The starting design is a nanobody modelled against the helices of a 3',5'-cyclic-nucleotide phosphodiesterase from Hyphomicrobiaceae. Nothing here is measured: every structure and outcome is a computed prediction.

Target: MNSIQRSGMVVAFVSAMGLSALLSGAHAQANCVKYGNLALKQAREYEQRKCGPMDARWSTDLKAHISWCSSVGPTQWRGELKKRAEVLSKCAG

Starting nanobody: QVQLQESGGGLVQAGGSLRLSCKASGISVTRLLTTWYRQAPGKERELVALIADEGTRFTVDSVKGRFTISRDNVQNTVYLEMNNLKPEDTAVYYCNADDLRRLEEYWGQGTQVTVSS

Folding the sequences together gives this model.
Amino acid sequence: MNSIQRSGMVVAFVSAMGLSALLSGAHAQANCVKYGNLALKQAREYEQRKCGPMDARWSTDLKAHISWCSSVGPTQWRGELKKRAEVLSKCAG
Amino acid sequence: QVQLQESGGGLVQAGGSLRLSCKASGISVTRLLTTWYRQAPGKERELVALIADEGTRFTVDSVKGRFTISRDNVQNTVYLEMNNLKPEDTAVYYCNADDLRRLEEYWGQGTQVTVSS
């Protein structure tokens, strides 16, 4: 009946496993701060070169990039950096 | 050619302080995202602090309040000021820089920091 109680039990179970996840989350957060700054600068270069329309991939919202990075794994956010780099390499301005 | 040269490492007693320097040549530090990493024996390299080209700073929670990253644009140098050092801060510290216009990455060779109890 109490959804807080069910969530509390799930959180407690996750908390027993979650010490390692919390440490991984802290490292993931630090990496995602760096990712976000790199993504932001790629977006600003894309805008400066007038490479095309500004969409979510090319957002200049730092927090949006950090949040997205935190929701995916390293393969995905490294891949996104590479995708932007490839587009930028073909965009002369 | 862009180069990064770290200095300022050494042996220090617990509770002591060190200031690491990362001097850039071949590019202005104002064009770089500069990151300090560290790697203790048997551990993965971990991000410690960064400073973005526009000056925004980030420091990981484990060293927040003890370590400060800063930049001197005249000396073309990024600093990591480390206070209240602990044995667990013992590591090789690496300067890393990303040239955000050319999308190029550079590494220094590292500087050893050893904190004795």

Numbering is sequential along each chain, not by an antibody scheme. The binder surrounds target Lys34 with hydrogen bonds from Thr35, Tyr37 and Asn96, a salt bridge from Asp98, and packing from Leu33, Leu47 and Leu50. Acidic CDR2 residues meet target Lys41, while CDR3 reaches target Ala85 and Leu88. Each mutant is made from, and compared with, the incumbent, the best design so far.

Problem: Binder Leu50 rests against target Lys34, while Arg101 grazes target Glu45, Gln48 and Arg49. What does Leu50Ile/Arg101Ile do?

Solution: The pair is predicted to be tolerated, without displacing the incumbent. Ile50 contacts target Val33 and Lys34, and Ile101 meets target Glu45. Isoleucine plausibly preserves leucine's hydrophobic role.

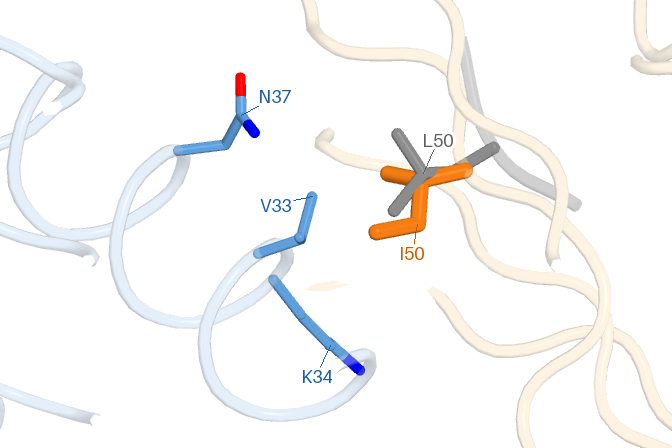
Leu50Ile beside target Val33, Lys34 and Asn37, with the old side chain gray, the new orange and target residues blue. Dashes in these pictures mark polar contacts in a single prediction; only those that persist from model to model count as bonds in the text.

Problem: Binder Asn96 hydrogen-bonds to target Lys34; Asp98 pairs with that lysine and touches target Leu38. How does Asn96Trp/Asp98Glu fare?

Solution: Predicted affinity decreases sharply. No reliable pose emerges, but a bulky ring and a longer acid could disrupt the polar network around the lysine.

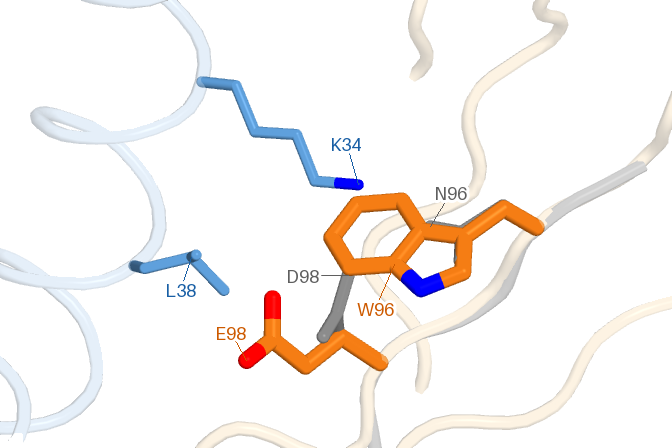
Asn96Trp/Asp98Glu overlaid on the earlier pose, with target Lys34 and Leu38.

Problem: Binder Asp53 forms a salt bridge with target Lys41, and Leu103 lies against target Ala85 and Leu88. What follows from Asp53Ser/Leu103Val?

Solution: This mutant is a far poorer predicted binder. Its placement is uncertain; lost charge, shorter hydrophobic reach or both may be responsible.

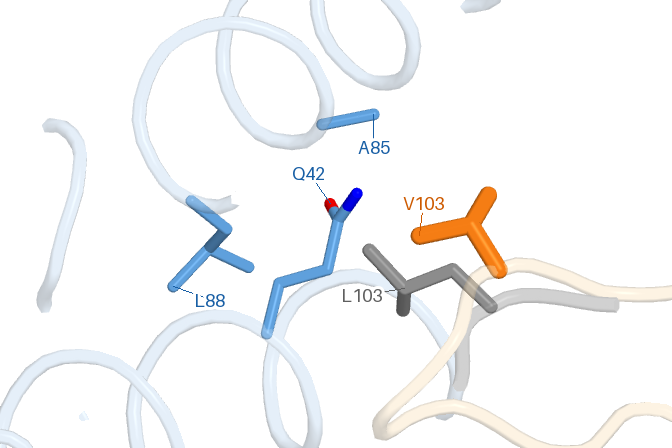
Leu103Val overlaid on the earlier pose, with target Gln42, Ala85 and Leu88.

Problem: Asp53Arg/Asn96Gln changes the binder's partners for target Lys41 and Lys34, respectively. What happens?

Solution: The mutations are predicted to impair binding severely. The complex cannot be modelled confidently. Arginine may repel target Lys41, and the longer glutamine may misplace a hydrogen bond.

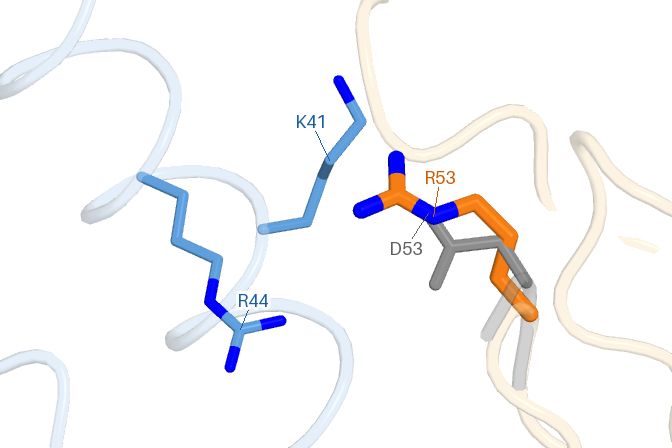
Asp53Arg with target Lys41 and Arg44.

Problem: Binder Phe58 covers target Ala30 and Val33, and Leu100 leans on target Lys41. What is the effect of Phe58Ile/Leu100Ala?

Solution: It is expected to reduce affinity. There is no dependable pose to inspect, though both side chains shrink and probably bury less surface.

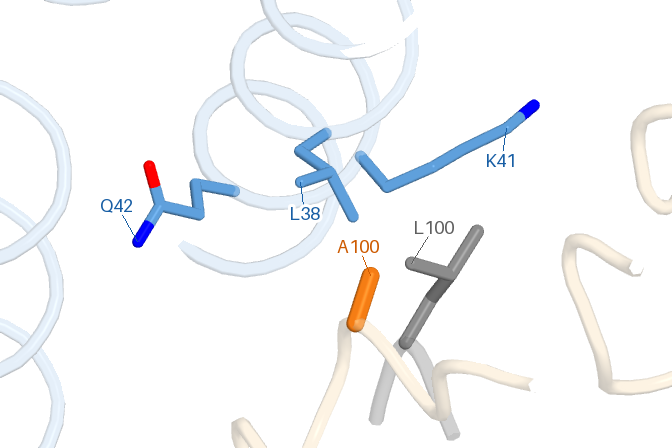
Leu100Ala overlaid on the earlier pose, with target Leu38, Lys41 and Gln42.

Problem: Binder Glu54 pairs with target Lys41, while Arg101 skims target Glu45, Gln48 and Arg49. How does Glu54Asp/Arg101Pro compare?

Solution: It is predicted to improve binding and becomes the incumbent. Asp54 bridges to target Arg44, Pro101 meets target Leu88, and binder Leu103 trades target Ala85 for Leu81. Giving the two CDR2 acids separate partners may help, as may a stiffer CDR3; neither mutation is tested alone.

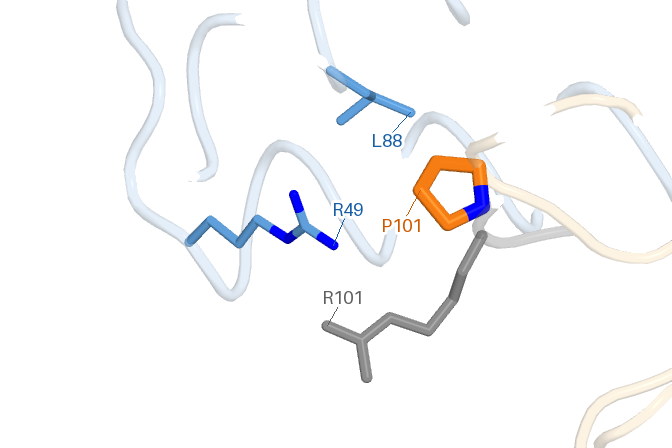
Arg101Pro with target Arg49 and Leu88, the old binder overlaid on the new pose.

Problem: Binder Asp98 bridges to target Lys34, and Leu100 now contacts target Leu38 and Lys41. What does Asp98Ser/Leu100Phe bring?

Solution: Predicted affinity decreases. Ser98 only brushes target Lys34 and Leu38, while Phe100 lies on target Lys41 and Gln42. The ring apparently cannot compensate for the missing salt bridge.

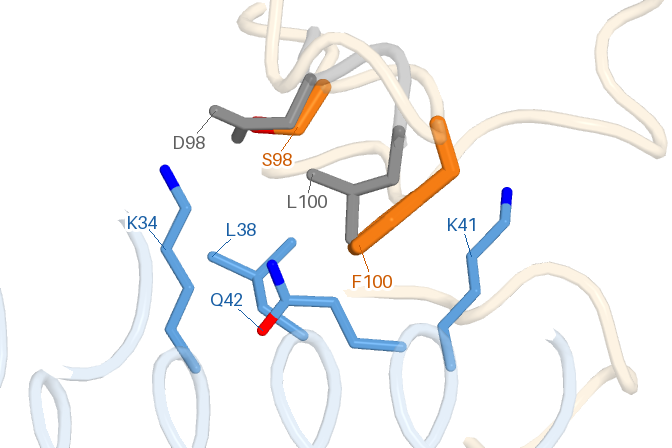
Asp98Ser/Leu100Phe with target Lys34, Leu38, Lys41 and Gln42.

Problem: Binder Ala52 makes slight contact with target Asn37. How does Ala52Arg fare?

Solution: This single mutation is predicted to be highly damaging. Arg52 packs against and hydrogen-bonds to target Asn37, and binder Leu103 regains target Ala85. However, the new positive charge sits near target Arg44, and repulsion likely outweighs those gains.

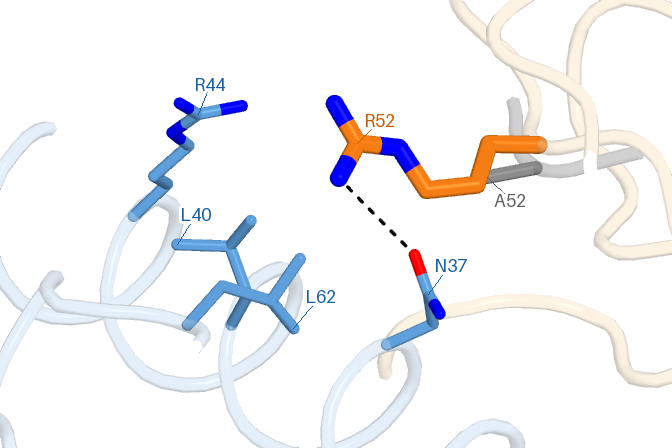
Ala52Arg with target Asn37, Leu40, Arg44 and Leu62.

Problem: Binder Leu32, in CDR1, scarcely reaches target Lys41. What does Leu32Pro do?

Solution: The mutant is a better predicted binder and takes over as incumbent. Pro32 has no persistent target contact, so contacts do not explain the gain. Proline restricts the backbone and might hold the loop in a suitable shape.

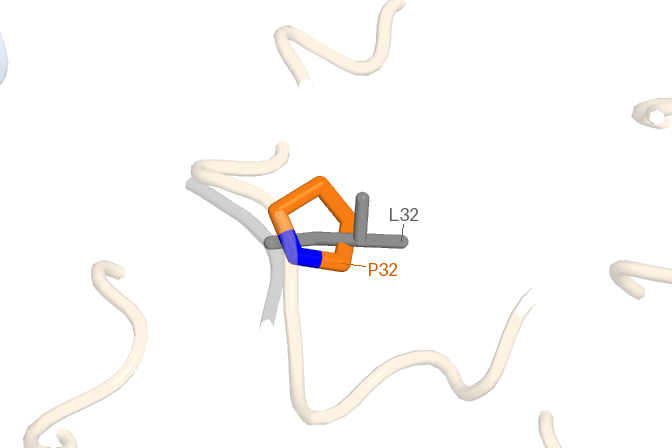
Leu32Pro, with no target residue near enough to draw.

Problem: Binder Leu33 nestles among target Lys34, Asn37 and Leu38, and Pro101 touches target Leu88. What comes of Leu33Tyr/Pro101Phe?

Solution: The pair is expected to reduce affinity greatly. No trustworthy pose results. Tyrosine may crowd the centre of the interface, while phenylalanine may loosen CDR3.

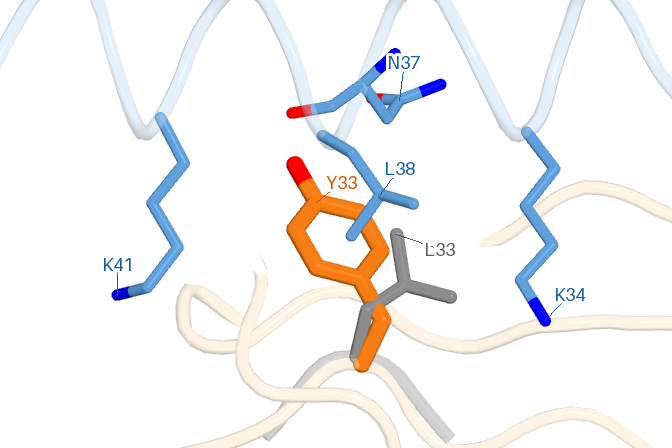
Leu33Tyr overlaid on the earlier pose, with target Lys34, Asn37, Leu38 and Lys41.

Problem: Binder Arg31 and Arg102 lightly touch target Lys41 and Ala85, respectively. How does Arg31Ser/Arg102Gly compare?

Solution: It is expected to enhance affinity and is carried forward as the incumbent. The Ser31 backbone hydrogen-bonds to target Lys41, and Gly102 grazes target Ala85 and Ser89. Binder Leu100 exchanges target Leu38 for Gln42 and Glu45, while Pro101 adds target Ser89. Shedding two bulky cations may let the loops settle against this positively charged surface.

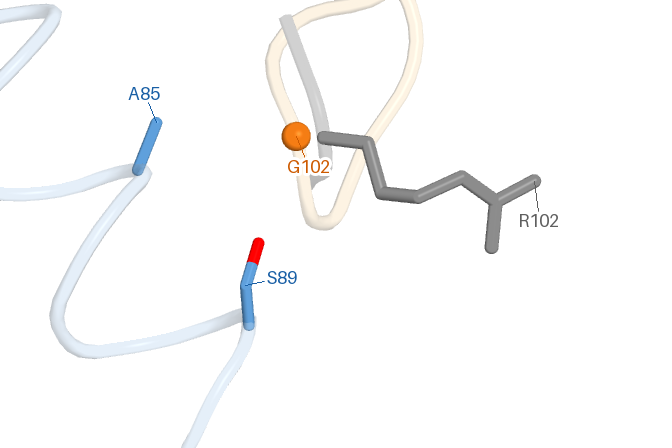
Arg102Gly with target Ala85 and Ser89.

Problem: Binder Leu33 contacts target Lys34, Asn37 and Leu38, and Asp53 pairs with target Lys41. What happens with Leu33Arg/Asp53Ser?

Solution: These mutations are predicted to impair binding. The nanobody sits differently, with Arg33 bridging to target Glu45 near the like-charged Arg49, and Ser53 making no lasting contact. Losing both central packing and a charge pair probably undermines the original arrangement.

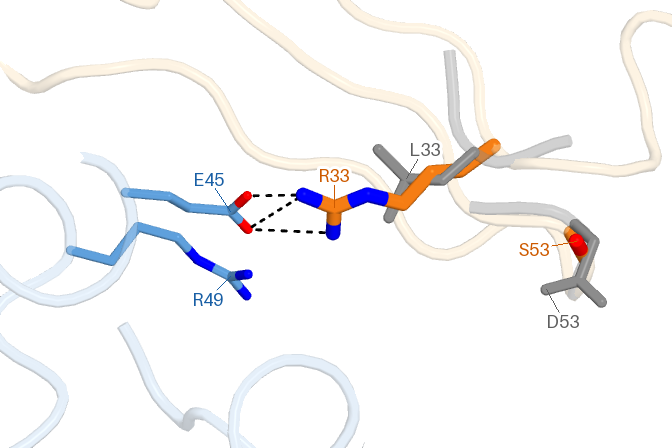
Leu33Arg/Asp53Ser with target Glu45 and Arg49, the old binder overlaid on the new pose.

Problem: Binder Ser31 bonds through its backbone to target Lys41, and Gly102 skims target Ala85 and Ser89. What does Ser31Ala/Gly102Thr do?

Solution: Predicted affinity decreases steeply. Ala31 keeps the backbone bond and Thr102 still brushes target Ala85, but binder Leu100 loses target Glu45 and Pro101 loses target Ser89. CDR3 may need a conformation that glycine permits, although the alanine could also contribute.

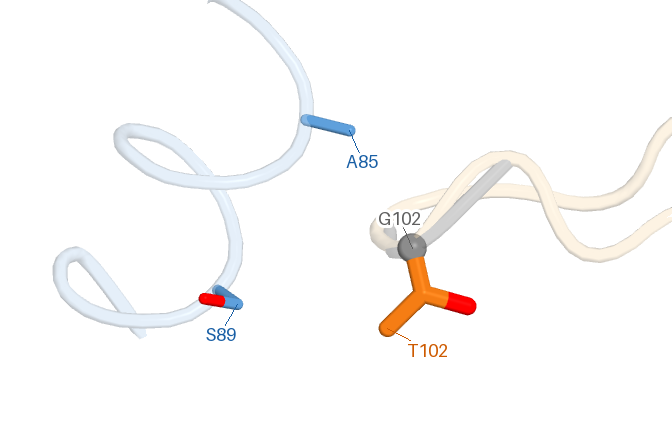
Gly102Thr with target Ala85 and Ser89.

Problem: Binder Pro32 is now just within reach of target Lys41, and Asp54 bridges to target Arg44. How does Pro32Leu/Asp54Pro fare?

Solution: It is a poorer predicted binder. Neither new residue holds a target contact. Binder Asp53 picks up target Arg44, but its packing against target Lys41 disappears, as does the binder's Ser31 backbone bond. Undoing the helpful proline and removing an acid may both cost something.

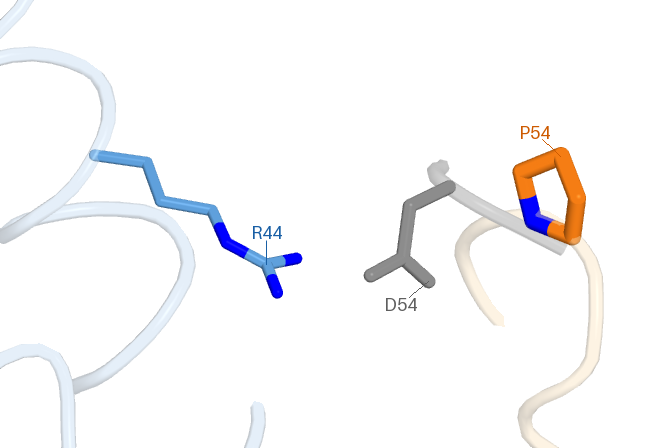
Asp54Pro with target Arg44.

Problem: Binder Asp98 pairs with target Lys34, and Leu100 spans target Lys41, Gln42 and Glu45. What results from Asp98Ser/Leu100Trp?

Solution: The combination is predicted to be very damaging. Ser98 hydrogen-bonds to target Lys34, but binder Thr35 stops doing so. Trp100 covers target Leu38, Lys41 and Gln42, while Pro101 loses target Ser89. A neutral hydroxyl seems a poor substitute for the acid, and the large ring may shift CDR3.

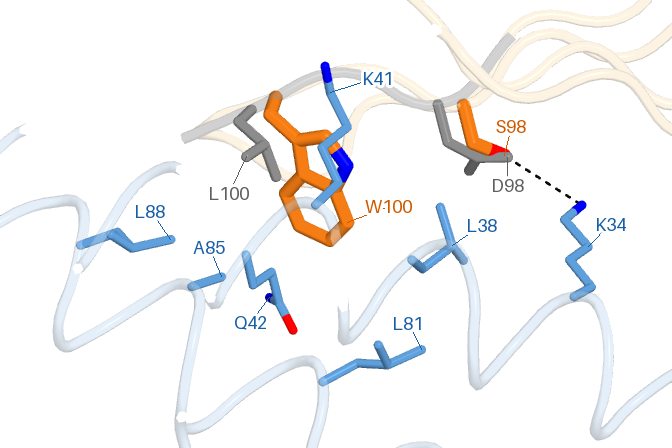
Asp98Ser/Leu100Trp with target Lys34, Leu38, Lys41, Gln42, Leu81, Ala85 and Leu88.

Problem: Binder Thr56 grazes target Asn37, and Pro101 rests on target Leu88 and Ser89. What is the effect of Thr56Asn/Pro101Phe?

Solution: The pair is expected to reduce affinity. Asn56 hydrogen-bonds to target Asn37, and Phe101 reaches target Lys41, Glu45 and Leu88. Yet binder Thr35, Leu100 and Leu103 lose target Lys34, Gln42 and Leu38, respectively, suggesting that the new contacts disturb more valuable ones.

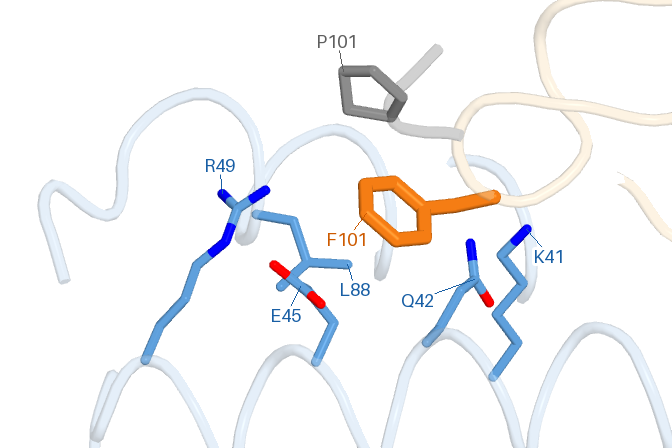
Pro101Phe with target Lys41, Gln42, Glu45, Arg49 and Leu88, the old binder overlaid on the new pose.

Problem: Binder Leu50 flanks target Lys34, and Leu100 lies across target Lys41, Gln42 and Glu45. How does Leu50Val/Leu100His compare?

Solution: This is a much poorer predicted binder. Its pose is unresolved. Valine may be too short, and histidine too polar, to reproduce leucine's packing.

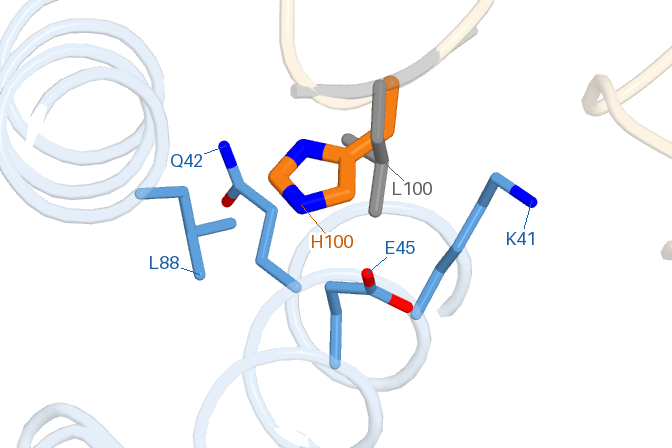
Leu100His overlaid on the earlier pose, with target Lys41, Gln42, Glu45 and Leu88.

Problem: The binder's Ser31 backbone hydrogen-bonds to target Lys41, as Asn96 does to target Lys34. What does Ser31Glu/Asn96Trp do?

Solution: It is predicted to impair binding greatly. No convincing pose is found. Tryptophan may crowd the site around target Lys34, though it is never tested alone.

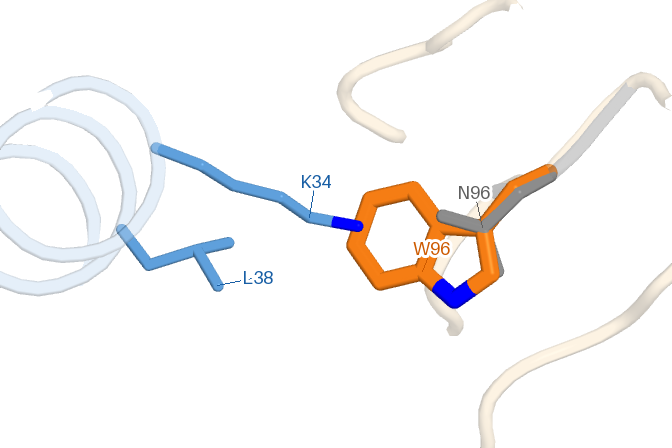
Asn96Trp overlaid on the earlier pose, with target Lys34 and Leu38.

The best design overall carries Arg31Ser/Leu32Pro/Glu54Asp/Arg101Pro/Arg102Gly. It is a far better predicted binder than the starting nanobody, and its interface is modelled with confidence.

Final nanobody: QVQLQESGGGLVQAGGSLRLSCKASGISVTSPLTTWYRQAPGKERELVALIADDGTRFTVDSVKGRFTISRDNVQNTVYLEMNNLKPEDTAVYYCNADDLPGLEEYWGQGTQVTVSS

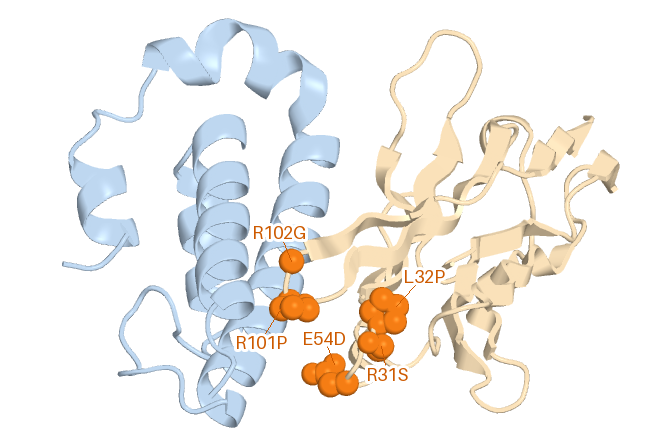
The whole final complex, with the target pale blue, the binder pale orange and side chains that differ from the start as orange spheres.

Against this target, the predictions favor a binder that encloses target Lys34 with compact polar groups at Thr35 and Asn96, the hydroxyl of Tyr37, a short acid at Asp98, and leucine-sized hydrophobes at positions 33, 47 and 50. Binder Asp53 and Asp54 supply negative charge for target Lys41 and Arg44, supported by the backbone at position 31. Binder Phe58 covers target Ala30 and Val33, while binder Leu100 and Leu103 provide aliphatic packing along the helices.

The favored loops have proline at binder positions 32 and 101, serine at 31 and glycine at 102, although only Pro32 has its benefit isolated. The predictions argue against positive charge near target Lys41 and Arg44, removal of the interface acids, and aromatic rings at binder positions 33, 96, 100 and 101. Most of that evidence comes from paired mutations, so each position's individual share remains an inference.